The target is a phage associated protein from Neisseria: MLKSIELNSHIRNRLAAYLKGRGMDFQTAMREEKGNKEIASIVHSGLPTLVRKLYSEQKMQKFFWEKRDLIADYISRRMQG

The starting design is a 69-residue minibinder: DEELEREVGELDRRARTNPEAARIYSRIDEAVFDFVANSAGNGFSEAAVEALVDRFRSIVADARRALNQ

The two are predicted to dock like this:
């Protein structure tokens, strides 16, 4: 494994709860428009206040959707090592 | 802080119609993603937040030079 990256535990816990409630894994949810939008919102809401003032929820939603395959595949590659 | 917020907002607005501004703004997207992905434990450290804000300042400064604002 060339690089190990971990999400903030607060954000990770909220994402896990959302995915469990939807019955979806991260890979599937990231490629679904509604799931991707919600995942981006959850991540944004967990950012520090100063960062949230500088970077809008709408921008994060756009970024997550535009790069959904890269973000989903990045996590998949991390799990494979 | 208020000045940085205004500058980031202006770059965001320019990115809607200017491809070079959009490319520069994507570095902000990447910075936020890296910040989230590289976090450990139950919170974001003060040092990491300061580093991210400094990275935003650098990106905005590059945008001013590149876009001749």
């Amino acid at each position: 494994m060339l690089k190990s990256i971990e999400l903030n535990s607060h954000i990770r816990n909220r994402l896990a709860a959302y995915l469990k409630g939807r019955g979806m894994d991260f890979q599937t949810a990231m490629r679904e428009e509604k799931g991707n939008k919600e995942i981006a919102s959850i991540v944004h809401s967990g950012l520090p206040t100063l960062v949230r003032k500088l970077y809008s929820e709408q921008k994060m939603q756009k970024f997550f959707w535009e790069k959904r395959d890269l973000i989903a595949d990045y996590i998949s590659r991390r799990m494979q090592g | 802080d208020e000045e940085l917020e205004r500058e980031v907002g202006e770059l965001d607005r320019r990115a809607r119609t200017n491809p070079e501004a959009a490319r520069i703004y994507s570095r902000i997207d990447e910075a936020v993603f890296d910040f989230v992905a590289n976090s450990a434990g139950n919170g974001f450290s003060e040092a990491a937040v300061e580093a991210l804000v400094d990275r935003f300042r650098s990106i905005v400064a590059d945008a001013r030079r590149a876009l001749n604002q």

The site is largely hydrophobic. The binder's second helix lies across target Val43, Leu47, Pro48, Tyr55, Lys59, Phe63 and Ile71, and the loop after it reaches target Asn8 and Ile11. The first helix meets target Leu54 and Lys59, while the third covers target Pro48, Leu50, Val51 and Leu54.

All structures here are predicted, and every binding outcome is computed from them rather than measured. Each step modifies the parent, the best design so far.

## Step 1: F44A

Once F44A is made, the binder is predicted to hold the target about as tightly as the parent does. Phe44, in the binder's loop, rests against target Ile11, Leu47 and Pro48, whereas alanine only grazes Pro48. The contacts do not explain why losing the ring costs so little. The parent keeps Phe44.

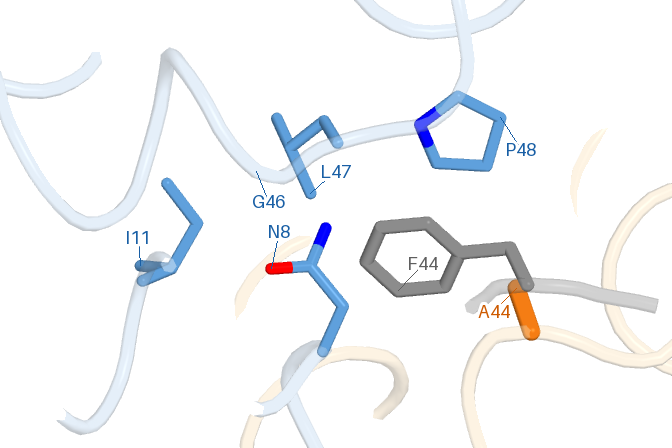
F44A near target Ile11, Leu47 and Pro48, with the old side chain gray, the new one orange and target residues blue. Dashes in these pictures mark polar contacts in a single prediction; the text goes by what most predictions agree on, which may be fewer bonds.

## Step 2: A37I

The A37I variant shows improved predicted binding. Ala37, late in the binder's second helix, scarcely reaches target Ile5, while isoleucine packs against target Tyr74. The larger branched side chain probably buries nonpolar surface that a methyl group leaves open. This variant becomes the parent.

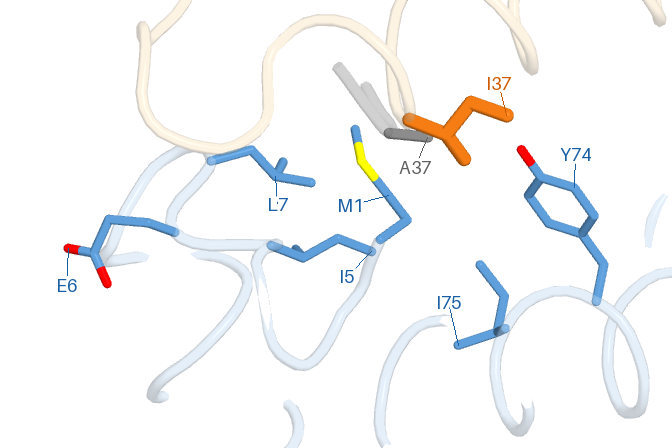
A37I with target Ile5, Glu6, Leu7, Tyr74 and Ile75.

## Step 3: F35Y

After F35Y, the binder is expected to lose affinity relative to the parent. Phe35, on its second helix, contacts target Leu47, Pro48 and Val51. Tyrosine loses Val51, although binder Val32 picks up target Leu47. The added hydroxyl may be hard to accommodate against so nonpolar a patch, and Phe35 stays.

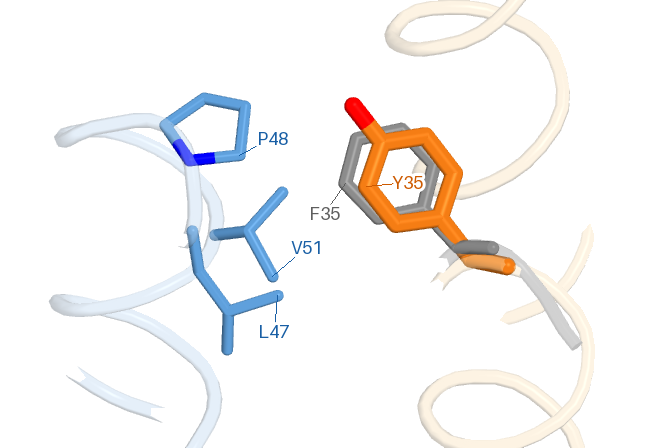
F35Y beside target Leu47, Pro48 and Val51.

## Step 4: A40Q

For A40Q, modelled binding is essentially unchanged from the parent. This binder loop position trades a glancing contact with target Glu6 for one with Asn8, and binder Ser39 gains a hydrogen bond to the target's Glu6 backbone. Glutamine seems to find little to hold, and it is not kept.

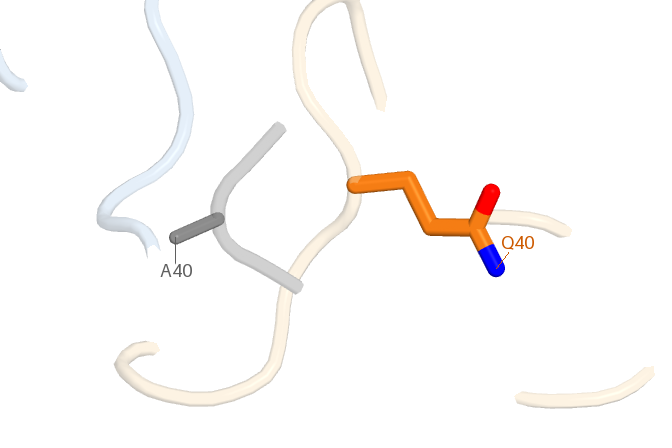
A40Q, with the old binder laid onto the new pose and no target residue close enough to draw.

## Step 5: A61R

A61R leaves the predicted stability of the complex about the same. Neither side chain at this position in the binder's third helix makes lasting contact with the target. Elsewhere, binder Ile37 meets target Ile5 and binder Ser39 bonds to the target's Glu6 backbone, without evident benefit. The parent stands.

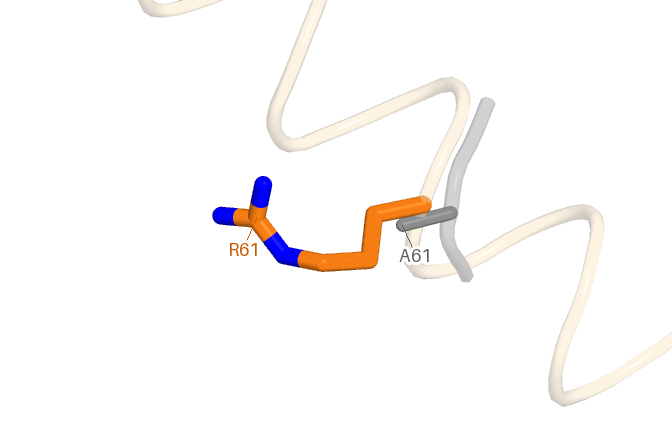
A61R, with no target residue near enough to show.

## Step 6: D1I and D29L

If D1I and D29L are applied, predicted binding falls sharply. In the parent, Asp1 has no steady partner, while Asp29, on the second helix, hydrogen-bonds to target Tyr55 and lies against both it and Phe63. The variant cannot be placed reliably on the target, so its contacts are unknown. Leucine's inability to make that hydrogen bond is a plausible cause, but the changes are not separated. Both are dropped.

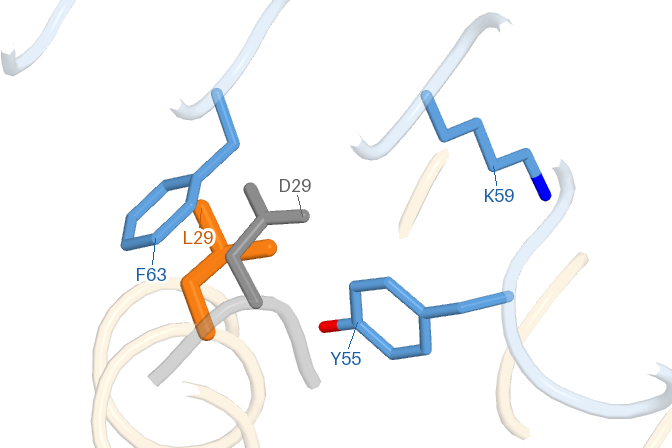
D29L with target Tyr55, Lys59 and Phe63.

## Step 7: D29P

Once D29P is made, the binder is predicted to grip far more loosely than the parent. Proline still touches target Tyr55 and Phe63, but the hydrogen bond is gone. Binder Tyr25 also loses target Lys59, and binder Phe35 loses target Val51. Proline lacks a backbone amide hydrogen, so it may distort the helix as well as remove a polar anchor. Asp29 stays.

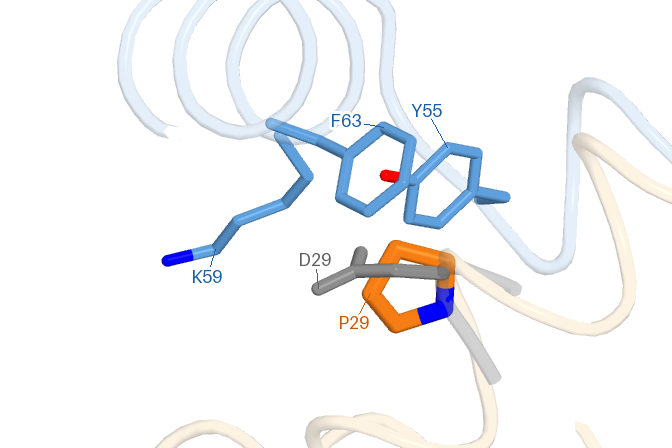
D29P beside target Tyr55, Lys59 and Phe63.

## Step 8: D12E

The D12E variant shows reduced computed binding. Asp12, on the binder's first helix, sits against target Lys59 and forms a salt bridge with it, whereas glutamate makes no persistent contact. Since the charge is the same, the extra methylene probably puts the carboxylate in a less useful place. The change is discarded.

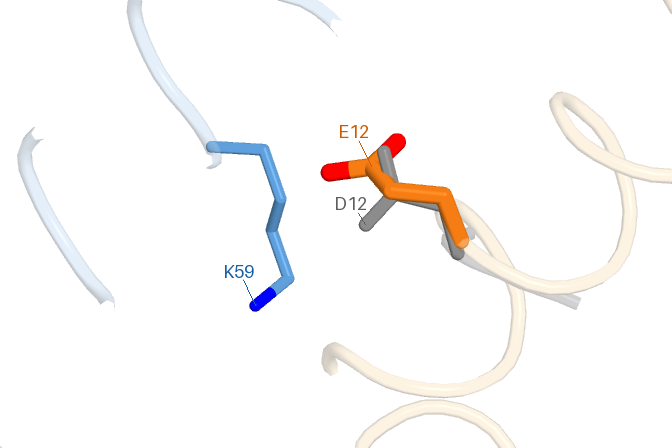
D12E with target Lys59.

## Step 9: F35E

After F35E, the binder shows a large predicted loss of affinity. Glutamate gives up the ring's packing against target Leu47, Pro48 and Val51. New contacts from binder Val32 to target Leu47 and binder Ile37 to target Arg78 do not compensate. Together with F35Y, this suggests that the patch tolerates a hydroxyl poorly and a charge much less. Phe35 remains.

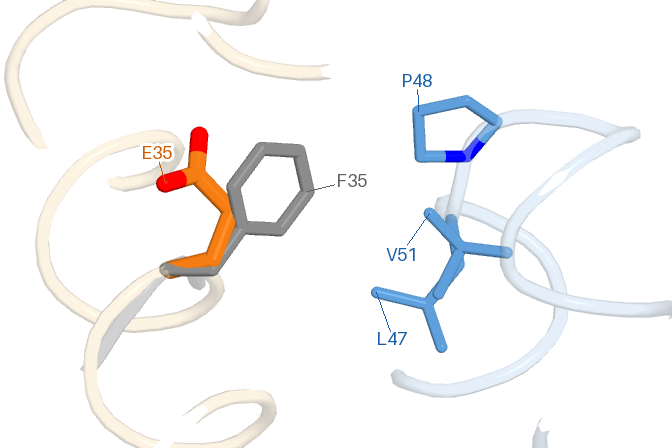
F35E near target Leu47, Pro48 and Val51.

## Step 10: E30F and A40G

With E30F and A40G together, modelled binding improves on the parent. On the binder's second helix, Glu30 has no stable contact, but Phe30 reaches target Phe63. In the loop, where Ala40 only brushes target Glu6, binder Gly40 and Gly41 now form backbone-to-backbone hydrogen bonds with it. Aromatic packing may help, as may glycine's freedom to adopt unusual backbone angles, but neither change is tested alone. Both are carried forward.

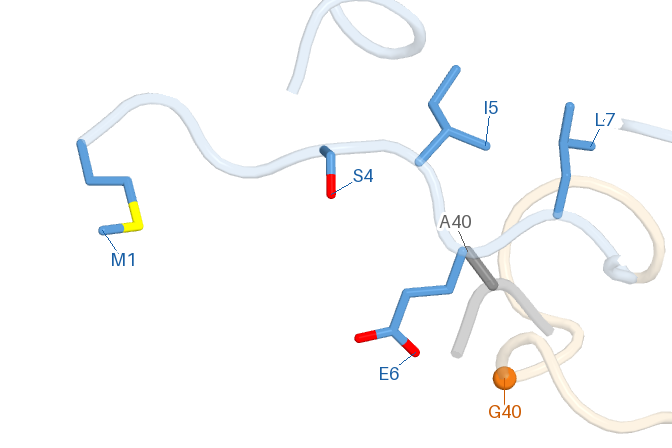
A40G with target Ser4, Ile5, Glu6 and Leu7.

## Step 11: L4I

L4I leaves the modelled complex about as stable as before. Either isomer at this position in the binder's first helix contacts target Leu54, and in the variant binder Glu5 does too. This edge of the site appears indifferent to where the side chain branches. The parent keeps Leu4.

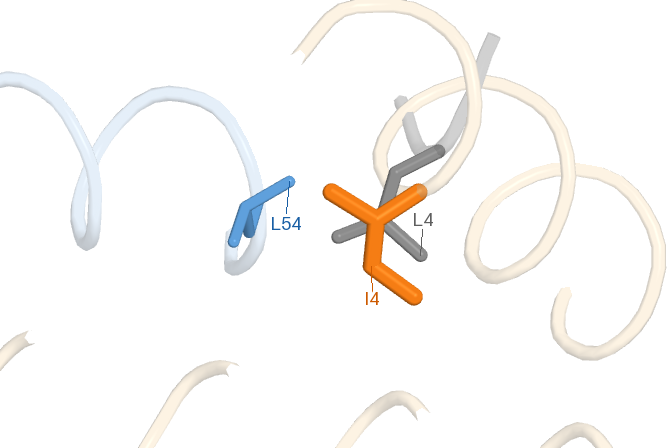
L4I beside target Leu54.

## Step 12: F30Y

If F30Y is applied, predicted binding stays level. Both rings lie against target Phe63. Unlike binder position 35, position 30 accepts the hydroxyl, perhaps because it can point toward water. Phe30 is retained.

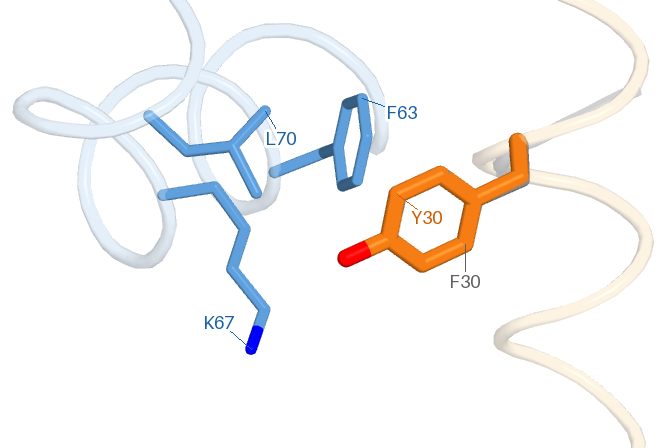
F30Y with target Phe63, Lys67 and Leu70.

## Step 13: F33H and G43L

Once F33H and G43L are made, the binder is expected to hold far more weakly than the parent. Phe33, on its second helix, nestles among target Phe63, Ile71, Tyr74 and Ile75. Histidine keeps only Phe63 of these and instead packs against and hydrogen-bonds to target Tyr55. In the binder's loop, Leu43 makes a backbone hydrogen bond to target Asn8, which Gly43 only skims.

The whole pose shifts. Binder Leu4 and Asp12 lose target Leu54 and Lys59, salt bridge included, while binder Glu5, Val8 and Asp29 meet target Leu50, Leu54 and Lys59, respectively. Vacating the hydrophobic pocket is a likely cost, though restricting the loop could contribute. Neither change is kept.

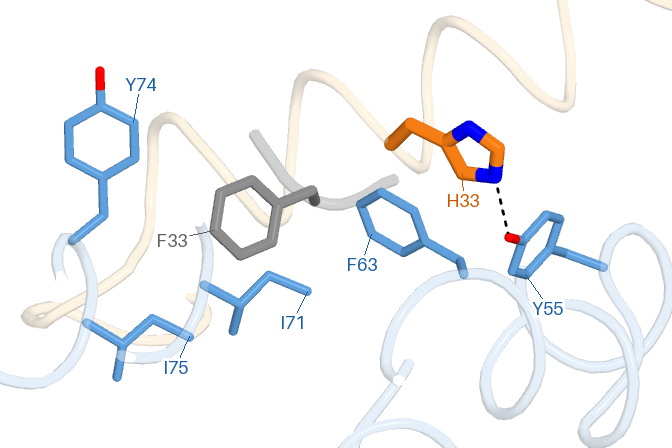
F33H with target Tyr55, Phe63, Ile71, Tyr74 and Ile75.

## Step 14: I28Y

The I28Y variant shows weaker predicted binding. Ile28, on the binder's second helix, leans on target Tyr55. Tyrosine keeps that contact, reaches target Lys59 and hydrogen-bonds to the target's Leu54 backbone, while binder Glu5 also gains Leu54. However, target Lys59 leaves binder Asp12 for a salt bridge with binder Asp29, and binder Gly41 loses its bond to target Glu6. The bulkier ring seems to disrupt more than it supplies, so Ile28 stays.

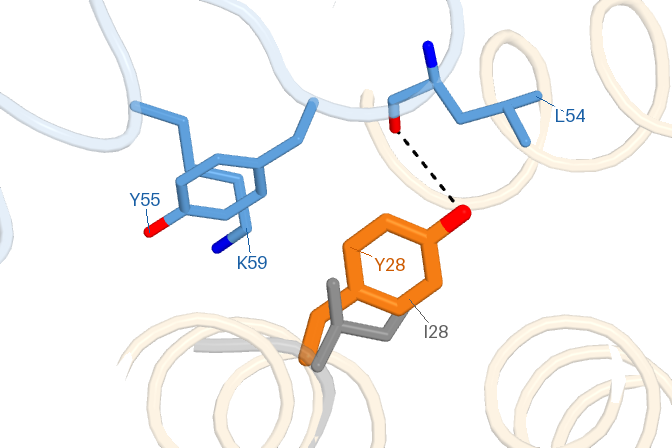
I28Y beside target Leu54, Tyr55 and Lys59.

## Step 15: D1S

After D1S, the binder is predicted to gain affinity over the parent. At the binder's amino terminus, aspartate and serine alike make only faint contact with target Leu50, so the contacts offer no explanation. Ser1 is carried forward.

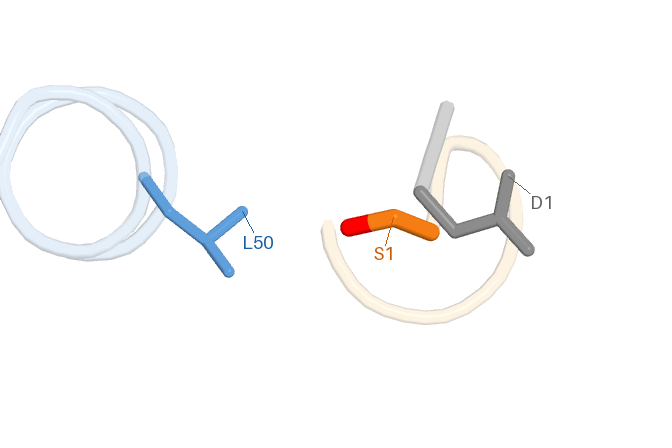
D1S near target Leu50.

## Step 16: F33V

For F33V, computed binding deteriorates relative to the parent. Valine retains target Phe63 but loses Ile71, Tyr74 and Ile75, probably because it is too short to fill the pocket. The loop region also rearranges: binder Ile37, Gly40 and Gly41 lose their links to target Ile5, Glu6 and Ser9, respectively. Instead, binder Gly40 bonds to target Asn8, and binder Phe44 engages target Ser4 and Leu7. The parent keeps Phe33.

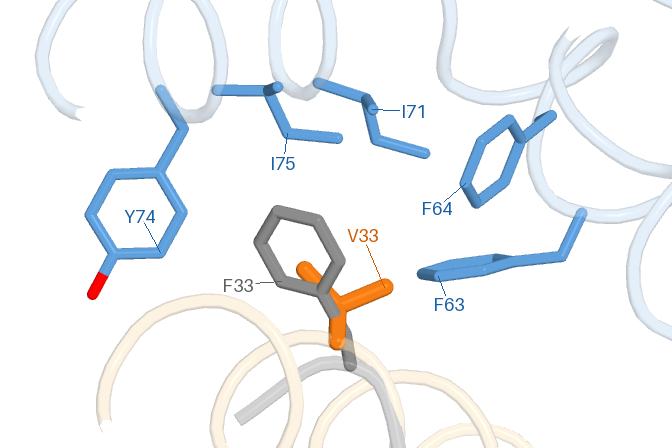
F33V with target Phe63, Phe64, Ile71, Tyr74 and Ile75.

## Step 17: E3R

E3R makes no clear difference to the predicted stability of the complex. Neither residue at this position in the binder's first helix steadily engages the target, which probably explains why even a charge reversal is tolerated. Glu3 stays.

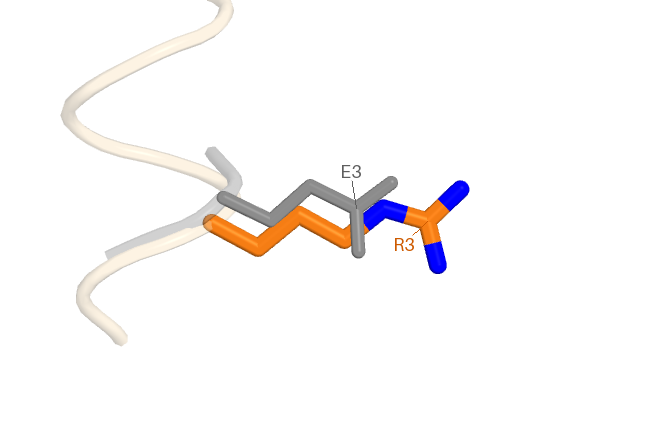
E3R, with no target residue close enough to draw.

## Step 18: D29Y and G40R

If D29Y and G40R are applied, predicted binding drops steeply. Binder Tyr29 still contacts target Tyr55 and Phe63 but lacks aspartate's hydrogen bond. Binder Arg40 loses the backbone bond to target Glu6 and merely brushes Ser4. Binder Asp12 and Tyr25 stop packing against target Lys59, and binder Phe35 leaves target Val51, although binder Ile37 gains target Arg78. Each change puts a bulky residue at a compact hydrogen-bonding position, so either or both could be responsible. Both are dropped.

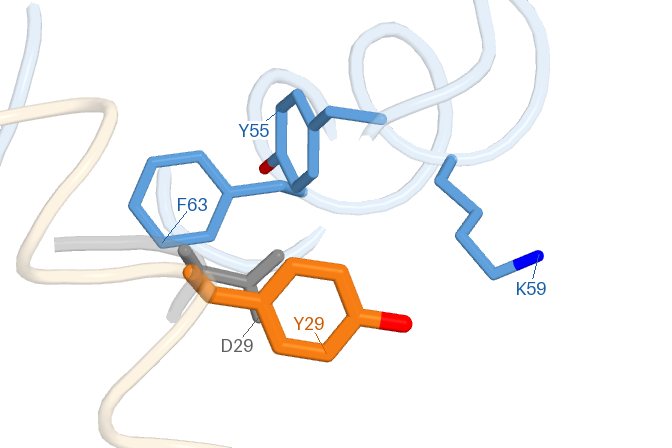
D29Y near target Tyr55, Lys59 and Phe63.

## Step 19: D12E and D29E

Once D12E and D29E are made, the binder's predicted grip is looser than the parent's. Binder Glu12 touches target Lys59 without the salt bridge. Binder Glu29 keeps its packing but loses the hydrogen bond to target Tyr55 and approaches the like-charged target Glu66. Binder Tyr25 also loses target Tyr55 and Lys59. D12E alone is unfavorable in an earlier parent, so the share due to D29E is uncertain. Neither is kept.

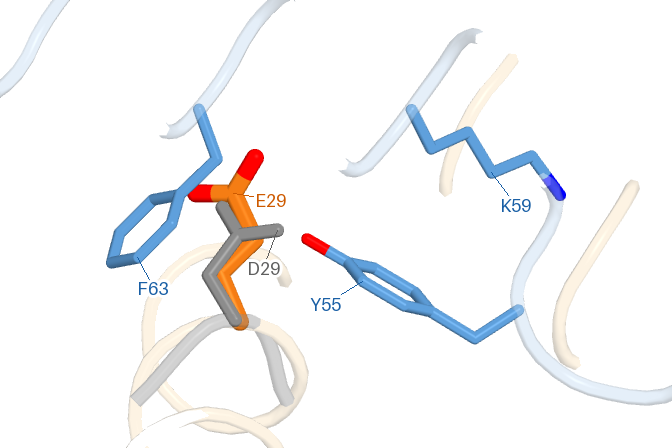
D29E with target Tyr55, Lys59 and Phe63.

## The resulting design

The best design carries D1S, E30F, A37I and A40G: SEELEREVGELDRRARTNPEAARIYSRIDFAVFDFVINSGGNGFSEAAVEALVDRFRSIVADARRALNQ

It is predicted to bind far better than the start, and its interface is modelled with confidence.

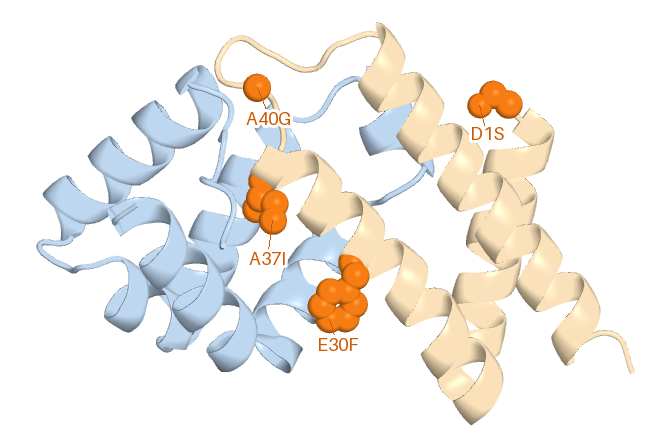
The whole final complex, with the target pale blue, the binder pale orange and the side chains changed by D1S, E30F, A37I and A40G as orange spheres.

## What this target wants

The predictions favor a hydrophobic face on the binder's second helix. Phe33 fills the pocket of target Phe63, Ile71, Tyr74 and Ile75, and binder Phe35 covers target Leu47, Pro48 and Val51. Isoleucine suits binder position 28, against target Tyr55, and position 37, against target Ile5 and Tyr74. Phenylalanine at binder position 30 and glycine at 40 are favored as a pair, adding contact with target Phe63 and backbone bonds to target Glu6, and tyrosine serves about equally at 30. Nonpolar residues on the flanking helices cover target Pro48, Leu50, Val51 and Leu54, though those on the third helix are untested.

The polar anchors appear to need precise reach: binder Asp12 for the salt bridge to target Lys59, and binder Asp29 for the hydrogen bond to target Tyr55. Serine is favored over aspartate at binder position 1 for no visible reason, while the changes tried at 3, 4, 44 and 61 make little difference.

In the binder, the predictions argue against shrinking Phe33, adding polarity at 35, putting a bulky ring at 28 or lengthening Asp12. Every variant that replaces Asp29 also fares worse, although only proline is tested alone.